Student: The target is a DUF1579 domain-containing protein from a Verrucomicrobiota bacterium, possibly just one domain of it.

Target sequence: MSTSDTKKLPALMRFPVLKSLTVLAWLALFSLQETYAAPNPDRLGNSNFSGNWTLDLRASTSLDPLMNQIGAGLLDRQYASQTRLKATLEQTDDELKIATRGPGFALEETLYLDGHNNQNNLKLLGATSVNARTAWSKDHKELVETHQIKTKQGKDGELIIKRSLMDQGRTLVVSYVLRLNGDPNQTSARQIWRKEG

The starting design is an 87-residue minibinder: SESSSSLREFVFILISAKSLLKKFKKAKIRFKPSSSSFSREQREFIKEALRELKEELKEAFSPSSPPGSPSIEFYFDESGPYLVIDI

Folding the sequences together gives this model.
């Protein structure tokens, strides 16, 4: 059955992946037609995160400590720590679309790469983002999200999420660093994703 | 251990129930974990997870809900705990 937690997802079982693949094929055809306007991170030096990815739980650290600091519920924290999620990333010059899915879970996010504010949703992590920006690192190898957040307990903080590639683009590394105001310690986590196909 | 595997199954069922309830405002799920027993810590986790789920779905369990309002029941017997969701 559909894993959608959003109101706009159709009543397809696991078929969000099929719809995503169809959109990717269509975008690829249009990219060929507009070759030099197509997303080509290598021309700008940007990493290209597009692809279908599977979370490697054994290579990853747990999100539980970070999610606990943010105030995520027990159920969501346990789910995140034990679930081999899948994600489809679709990158253009202007956007990175991220569709994450698992048993009983689906989340779609869009990161705007032109520097304007995002309506990034941290529902997987259980946080509310007050303000978010996404920017490339100077070497164009990391995509950096910077979130001003408020925890469930009302503490202000900053969450930094960085995406980079390893193993000739076959491994996606997502790192998280949380720093709460008034807390000398930071909390970090790392997710390792393996490319399918 | 088997009790840890059963807890993981329990979490997947609860997440699926939450998704179904949010999407359809109803679900009916009966699930018996493969493990026949849970430790005290695991039982407390289950109780707290169910409390959080009920709180998150409080509109769906409102006394003013239509007939056939959802219910979530957690049982213990000699075979171990199991979950019934009738929505």
């Amino acid at each position: 059955m559909s894993t959608s937690d959003t109101k706009k997802l159709p009543a397809l079982m696991r078929f969000p992946v099929l719809k995503s693949l169809t959109v990717l094929a269509w975008l690829a055809l249009f990219s060929l037609q507009e070759t030099y306007a197509a997303p080509n991170p290598d021309r700008l030096g940007n990493s290209n995160f597009s692809g279908n990815w599977t979370l490697d739980l054994r290579a990853s650290t747990s999100l539980d400590p970070l999610m606990n600091q943010i105030g995520a519920g027990l159920l969501d924290r346990q789910y995140a720590s034990q679930t081999r999620l899948k994600a489809t990333l679709e990158q253009t010059d202007d956007e990175l679309k991220i569709a994450t899915r698992g048993p009983g879970f689906a989340l779609e996010e869009t990161l705007y790469l032109d520097g304007h504010n995002n309506q990034n949703n941290l529902k997987l992590l259980g946080a509310t983002s007050v303000n978010a920006r996404t920017a490339w690192s100077k070497d164009h190898k990391e995509l950096v999200e910077t979130h001003q957040i408020k925890t469930k307990q009302g503490k202000d903080g900053e969450l930094i999420i960085k995406r980079s590639l390893m193993d000739q683009g076959r491994t996606l590394v997502v790192s998280y660093v949380l720093r709460l105001n008034g807390d000398p310690n930071q909390t970090s986590a790392r997710q390792i994703w393996r490319k399918e196909g | 251990s088997e009790s840890s595997s059963s807890l993981r199954e329990f979490v997947f069922i609860l997440i699926s129930a939450k998704s179904l309830l949010k999407k359809f405002k109803k679900a009916k799920i009966r699930f018996k974990p493969s493990s026949s027993s849970f430790s005290r810590e695991q039982r407390e986790f289950i109780k707290e997870a169910l409390r959080e789920l009920k709180e998150e779905l409080k509109e769906a369990f409102s006394p003013s809900s239509p007939p056939g309002s959802p219910s979530i029941e957690f049982y213990f017997d000699e075979s171990g705990p199991y979950l019934v969701i009738d929505i």

Where on the target does it sit?

Tutor: Mainly on a helical stretch comprising L74, L75, D76, Q78, Y79 and Q82, with loop residues such as G73 and T83 alongside. The binder meets this site with its first and second helices. All structures and effects on binding here are a model's informed guesses, not measurements. Each step makes one substitution in the binder and is compared with the baseline, the best design up to that point.

Student: What happens with R8K?

Tutor: It is predicted to be beneficial, and K8 joins the baseline. In the binder's first helix, R8 rests against the target's Q82 and hydrogen-bonds to it through the backbone. Lysine keeps both interactions and the positive charge, while the pose shifts. Its smaller tip may fit more comfortably, but the contacts themselves don't explain the gain.

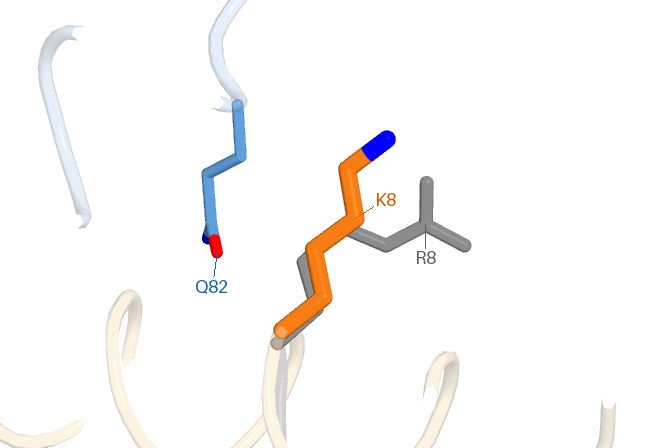
R8K beside the target's Q82, with the old side chain in gray, the new one in orange and target residues in blue. Dashes in these pictures mark polar contacts in a single prediction; some don't hold up in repeat predictions, and the text doesn't count them.

Student: And E48H, in the second helix?

Tutor: That ranks far lower. E48 lies against the target's L74, and with histidine the model no longer places the binder reliably. Glutamate can lean its methylene groups on a leucine while turning its charge toward water, which a stiff ring may be unable to imitate.

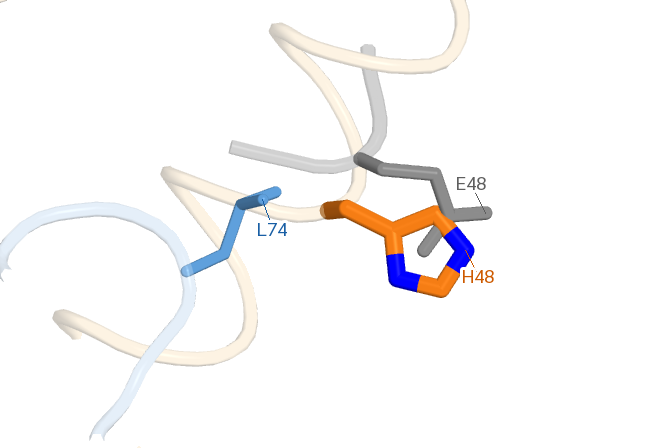
E48H with the target's L74.

Student: What about its neighbor, A49Q?

Tutor: The variant underperforms badly in silico. A49 only grazes the target's L74, and the glutamine version has no dependable docked arrangement. A faint contact needn't mean spare room: alanine may be what lets the helix come this close.

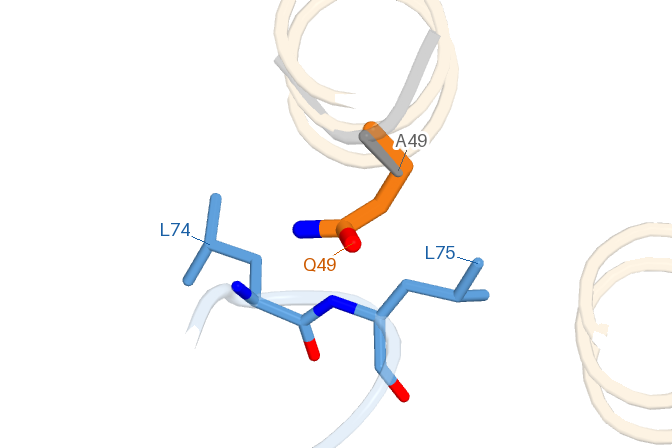
A49Q near the target's L74 and L75.

Student: How does K23W fare?

Tutor: It is expected to be a much weaker binder. K23, in the first helix, has no lasting contact with the target, yet tryptophan leaves the pose uncertain, so the contacts offer no explanation. Trading a flexible charge for a large aromatic ring might disturb the binder's own structure.

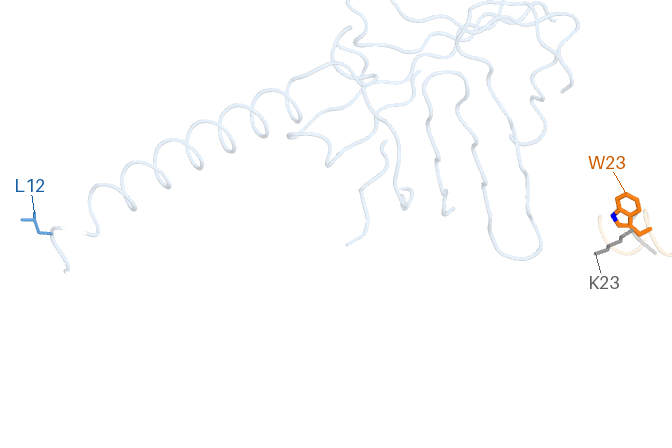
K23W, shown with the target's L12.

Student: Back at position 8, what does K8V do?

Tutor: The modelled interaction gets much weaker. K8 lies along the target's Q82 and hydrogen-bonds to it, whereas valine yields no trustworthy pose. A backbone bond is possible in principle with any of these residues, so the side chain presumably matters. Arginine and lysine are both long, positive and at home in helices, while valine is short, uncharged and branched next to the backbone.

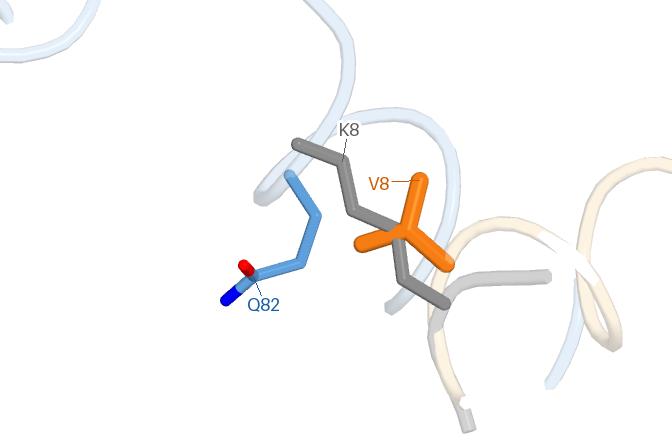
K8V beside the target's Q82.

Student: What is the outcome for L20F?

Tutor: It ranks lower, so L20 stays. Neither leucine nor phenylalanine at this first-helix position touches the target consistently, but the pose moves. The bigger ring may alter packing within the binder, with an indirect effect on the interface.

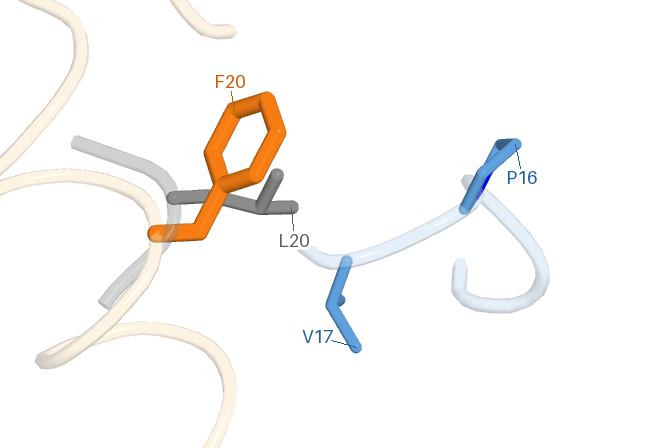
L20F, shown with the target's P16 and V17.

Student: And if a methylene group is added, with V11L?

Tutor: That is predicted to be strongly deleterious. V11 sits in the middle of the first helix's binding face, nestled among the target's L75, Q78, Y79 and Q82. With leucine, the model cannot settle on a pose. Both residues are hydrophobic, so the likely problem is shape, with leucine reaching too far for a snug space.

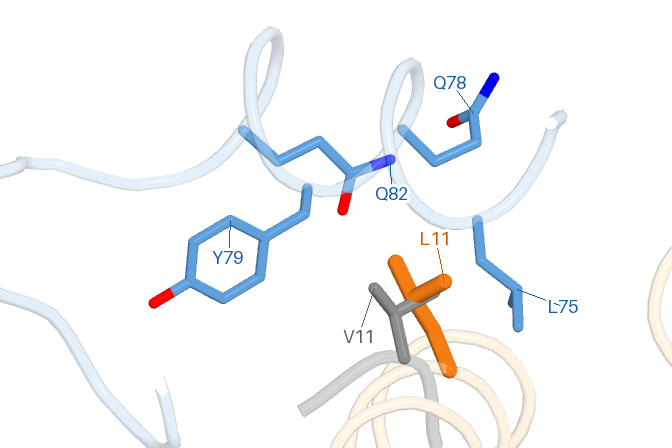
V11L among the target's L75, Q78, Y79 and Q82.

Student: How about K18Y?

Tutor: The design falls far down the ranking. K18, in the first helix, forms a salt bridge with the target's D76, and the tyrosine variant has no reliable placement. Tyrosine can donate a hydrogen bond but brings no positive charge, so losing the ion pair is a plausible cause, perhaps together with the added bulk.

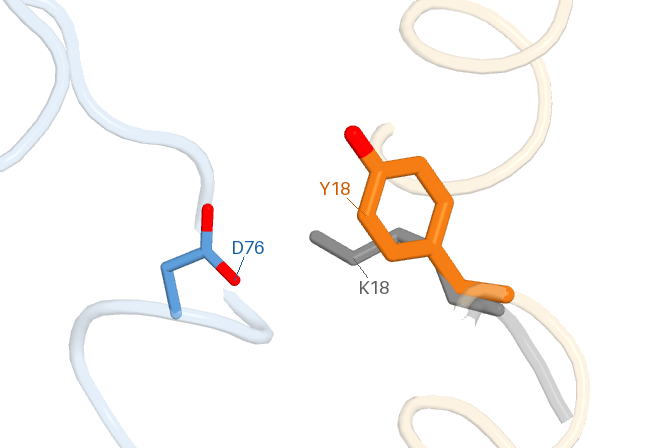
K18Y with the target's D76.

Student: What comes of E52F?

Tutor: A much weaker binder is expected. From the second helix, E52 touches the target's G73 and L74 and hydrogen-bonds to the L74 backbone. With phenylalanine, the docking becomes uncertain. A ring might seem a natural partner for leucine, but it cannot make that hydrogen bond, which probably helps hold the helix in place.

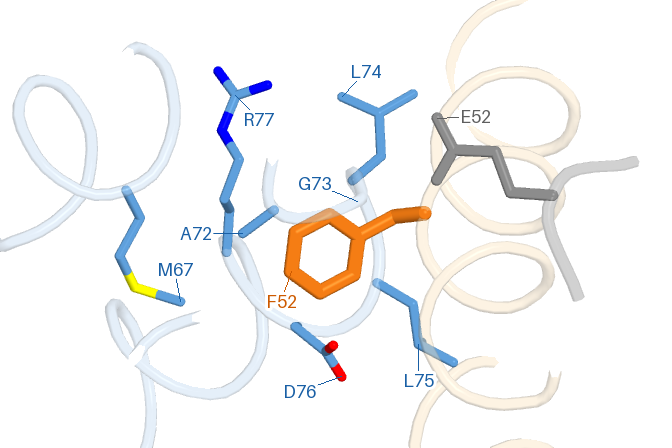
E52F with the target's M67 and the stretch from A72 to R77.

Student: And L14Y, in the first helix?

Tutor: It underperforms by a wide margin in silico. L14 makes a leucine-to-leucine contact with the target's L75, and no convincing pose emerges with tyrosine. The longer, flatter side chain with its polar hydroxyl may fit poorly in this aliphatic patch.

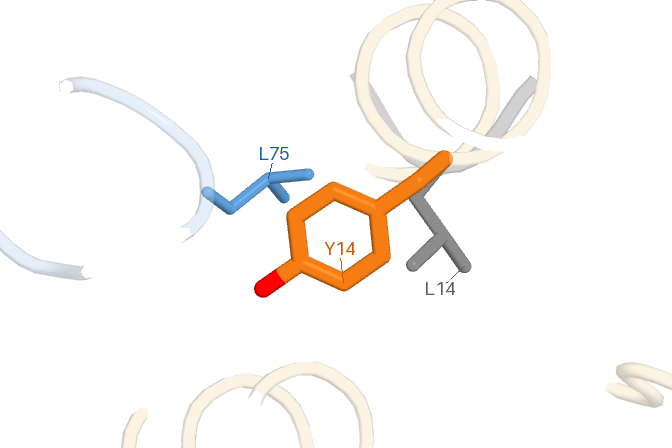
L14Y beside the target's L75.

Student: What does K26H do?

Tutor: It is predicted to be about neutral, and the baseline keeps K26. This residue is in a binder loop, and neither lysine nor histidine engages the target steadily. The pose shifts, which shows that movement alone needn't help or hurt.

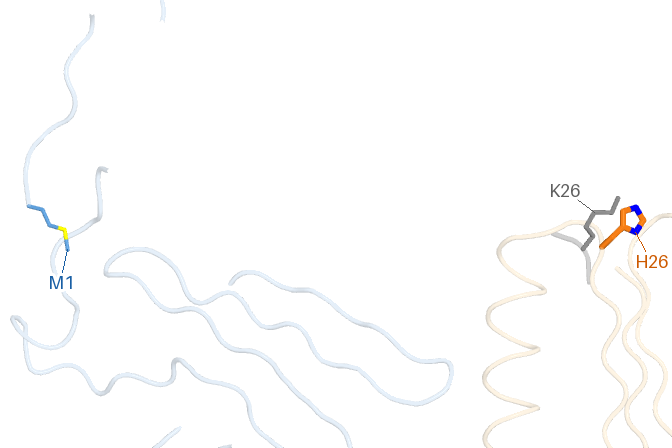
K26H, shown with the target's M1.

Student: How does F24I, also in a loop, compare?

Tutor: It ranks far below the baseline. F24 has no persistent target contact, yet isoleucine leaves the binder without a well-defined pose. The contacts don't account for this. One possibility is that branching next to the backbone restricts the shapes the loop can take.

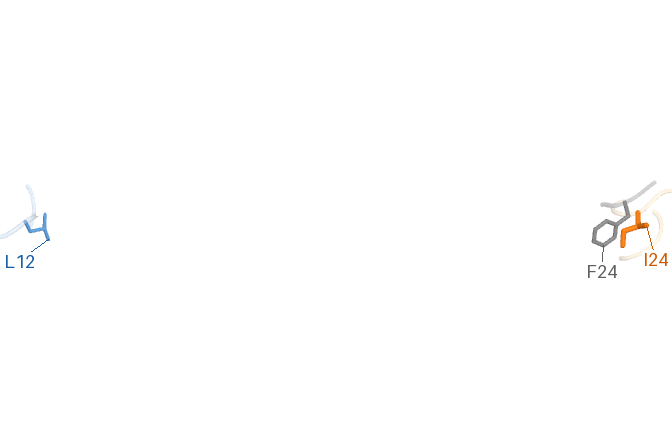
F24I, shown with the target's L12.

Student: And K23M?

Tutor: The modelled interaction gets weaker, though by less than with tryptophan. K23 makes no regular contact with the target, and the pose is again uncertain once it is replaced. Methionine is about as slender as lysine, so bulk cannot be the whole story. Both replacements exchange a charge for a hydrophobic group, which suggests that the charge or polarity is useful here.

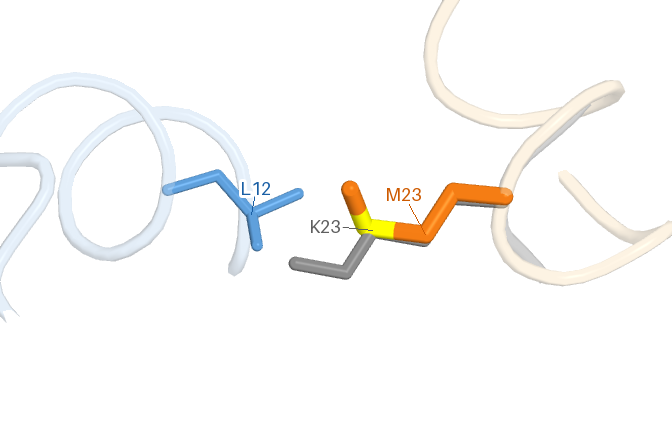
K23M, shown with the target's L12.

Student: What happens with F24N?

Tutor: It outperforms the baseline in silico, so N24 is carried forward with K8. Like phenylalanine, asparagine has no sustained contact with the target. The pose shifts, and the binder's E52 stops touching the target's G73, neither of which explains the gain. Asparagine readily adopts turn conformations that isoleucine resists, so a loop preference could fit all the residues seen here, with phenylalanine in between.

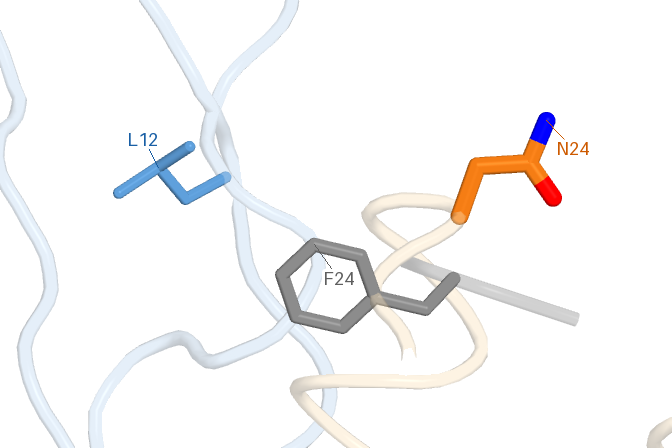
F24N, shown with the target's L12.

Student: What about A49P?

Tutor: That is predicted to be highly deleterious. In the current baseline, A49 lightly brushes the target's L74 and L75, and with proline the model finds no secure placement. Proline lacks the backbone NH that a helix needs, so it may distort the segment carrying the binder's F45, E48 and E52.

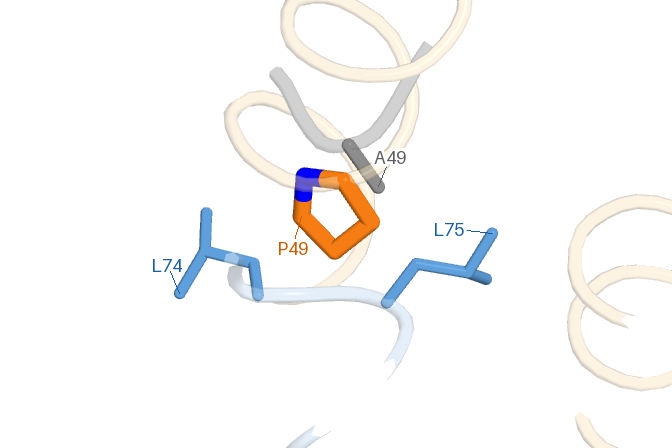
A49P near the target's L74 and L75.

Student: And if a methylene group is removed, with I15V?

Tutor: The result is expected to be a stronger binder, and V15 enters the baseline. In the first helix, I15 presses against the target's L75 and Y79, and valine keeps the same partners. The gain may therefore come from a closer fit with less crowding. That would echo position 11, a turn away, where valine also ranks above a larger residue.

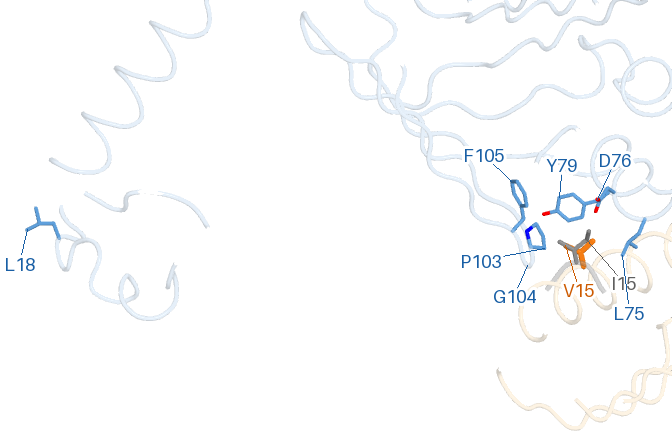
I15V with nearby target residues, including L75, D76, Y79, P103 and G104.

Student: How does A49D turn out?

Tutor: The modelled interaction gets far weaker. A49 just skims the target's L74 and L75, and aspartate gives no reliable pose. It would put a charge beside two leucines, and it favors helices less than alanine does. With glutamine and proline also ranking far lower, this position seems to need a small, helix-friendly residue.

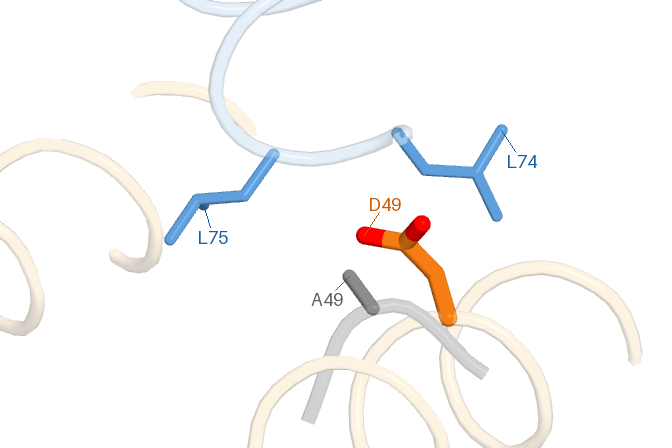
A49D near the target's L74 and L75.

Student: Which design is the best overall, then?

Tutor: The one carrying R8K, F24N and I15V. It ranks far higher than the starting design, and its interface is predicted with confidence.

Its sequence is: SESSSSLKEFVFILVSAKSLLKKNKKAKIRFKPSSSSFSREQREFIKEALRELKEELKEAFSPSSPPGSPSIEFYFDESGPYLVIDI

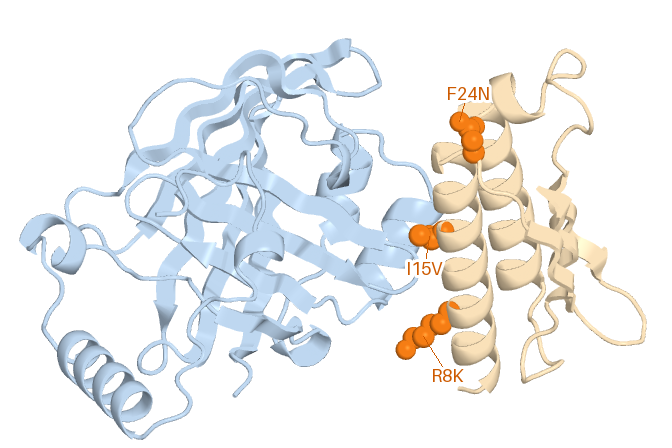
The whole final complex, with the target in pale blue, the binder in pale orange and the side chains that differ from the start as orange spheres.

Student: So what does this target want from a binder?

Tutor: The predictions favor a compact hydrophobic face over the target's L75 and Y79, with polar anchors around it. On the binder's first helix, that means valine at 11 and 15 and leucine at 14. F12 adds contact with the target's Y79, Q82, T83 and P103, although no step tests it. At either end of this face, the predictions favor lysine: at 8 against the target's Q82, and at 18 paired with the target's D76.

On the second helix, they favor glutamate at 48 against the target's L74, alanine at 49, and glutamate at 52 to hydrogen-bond with the L74 backbone. The binder's F45 lies on the target's L74 and Q78, while the binder's E56 remains near the like-charged D76 of the target. Both are untested. Away from the steady contacts, leucine at 20, lysine at 23 and asparagine at 24 are preferred, probably for indirect reasons.

The predictions argue against larger side chains at 11, 14, 15 and 49, rings in place of the charged residues at 18, 48 and 52, and proline or aspartate at 49. They also disfavor valine at 8, isoleucine at 24 and hydrophobic residues at 23. At this site, close fit and well-placed polar groups appear to count for more than added bulk.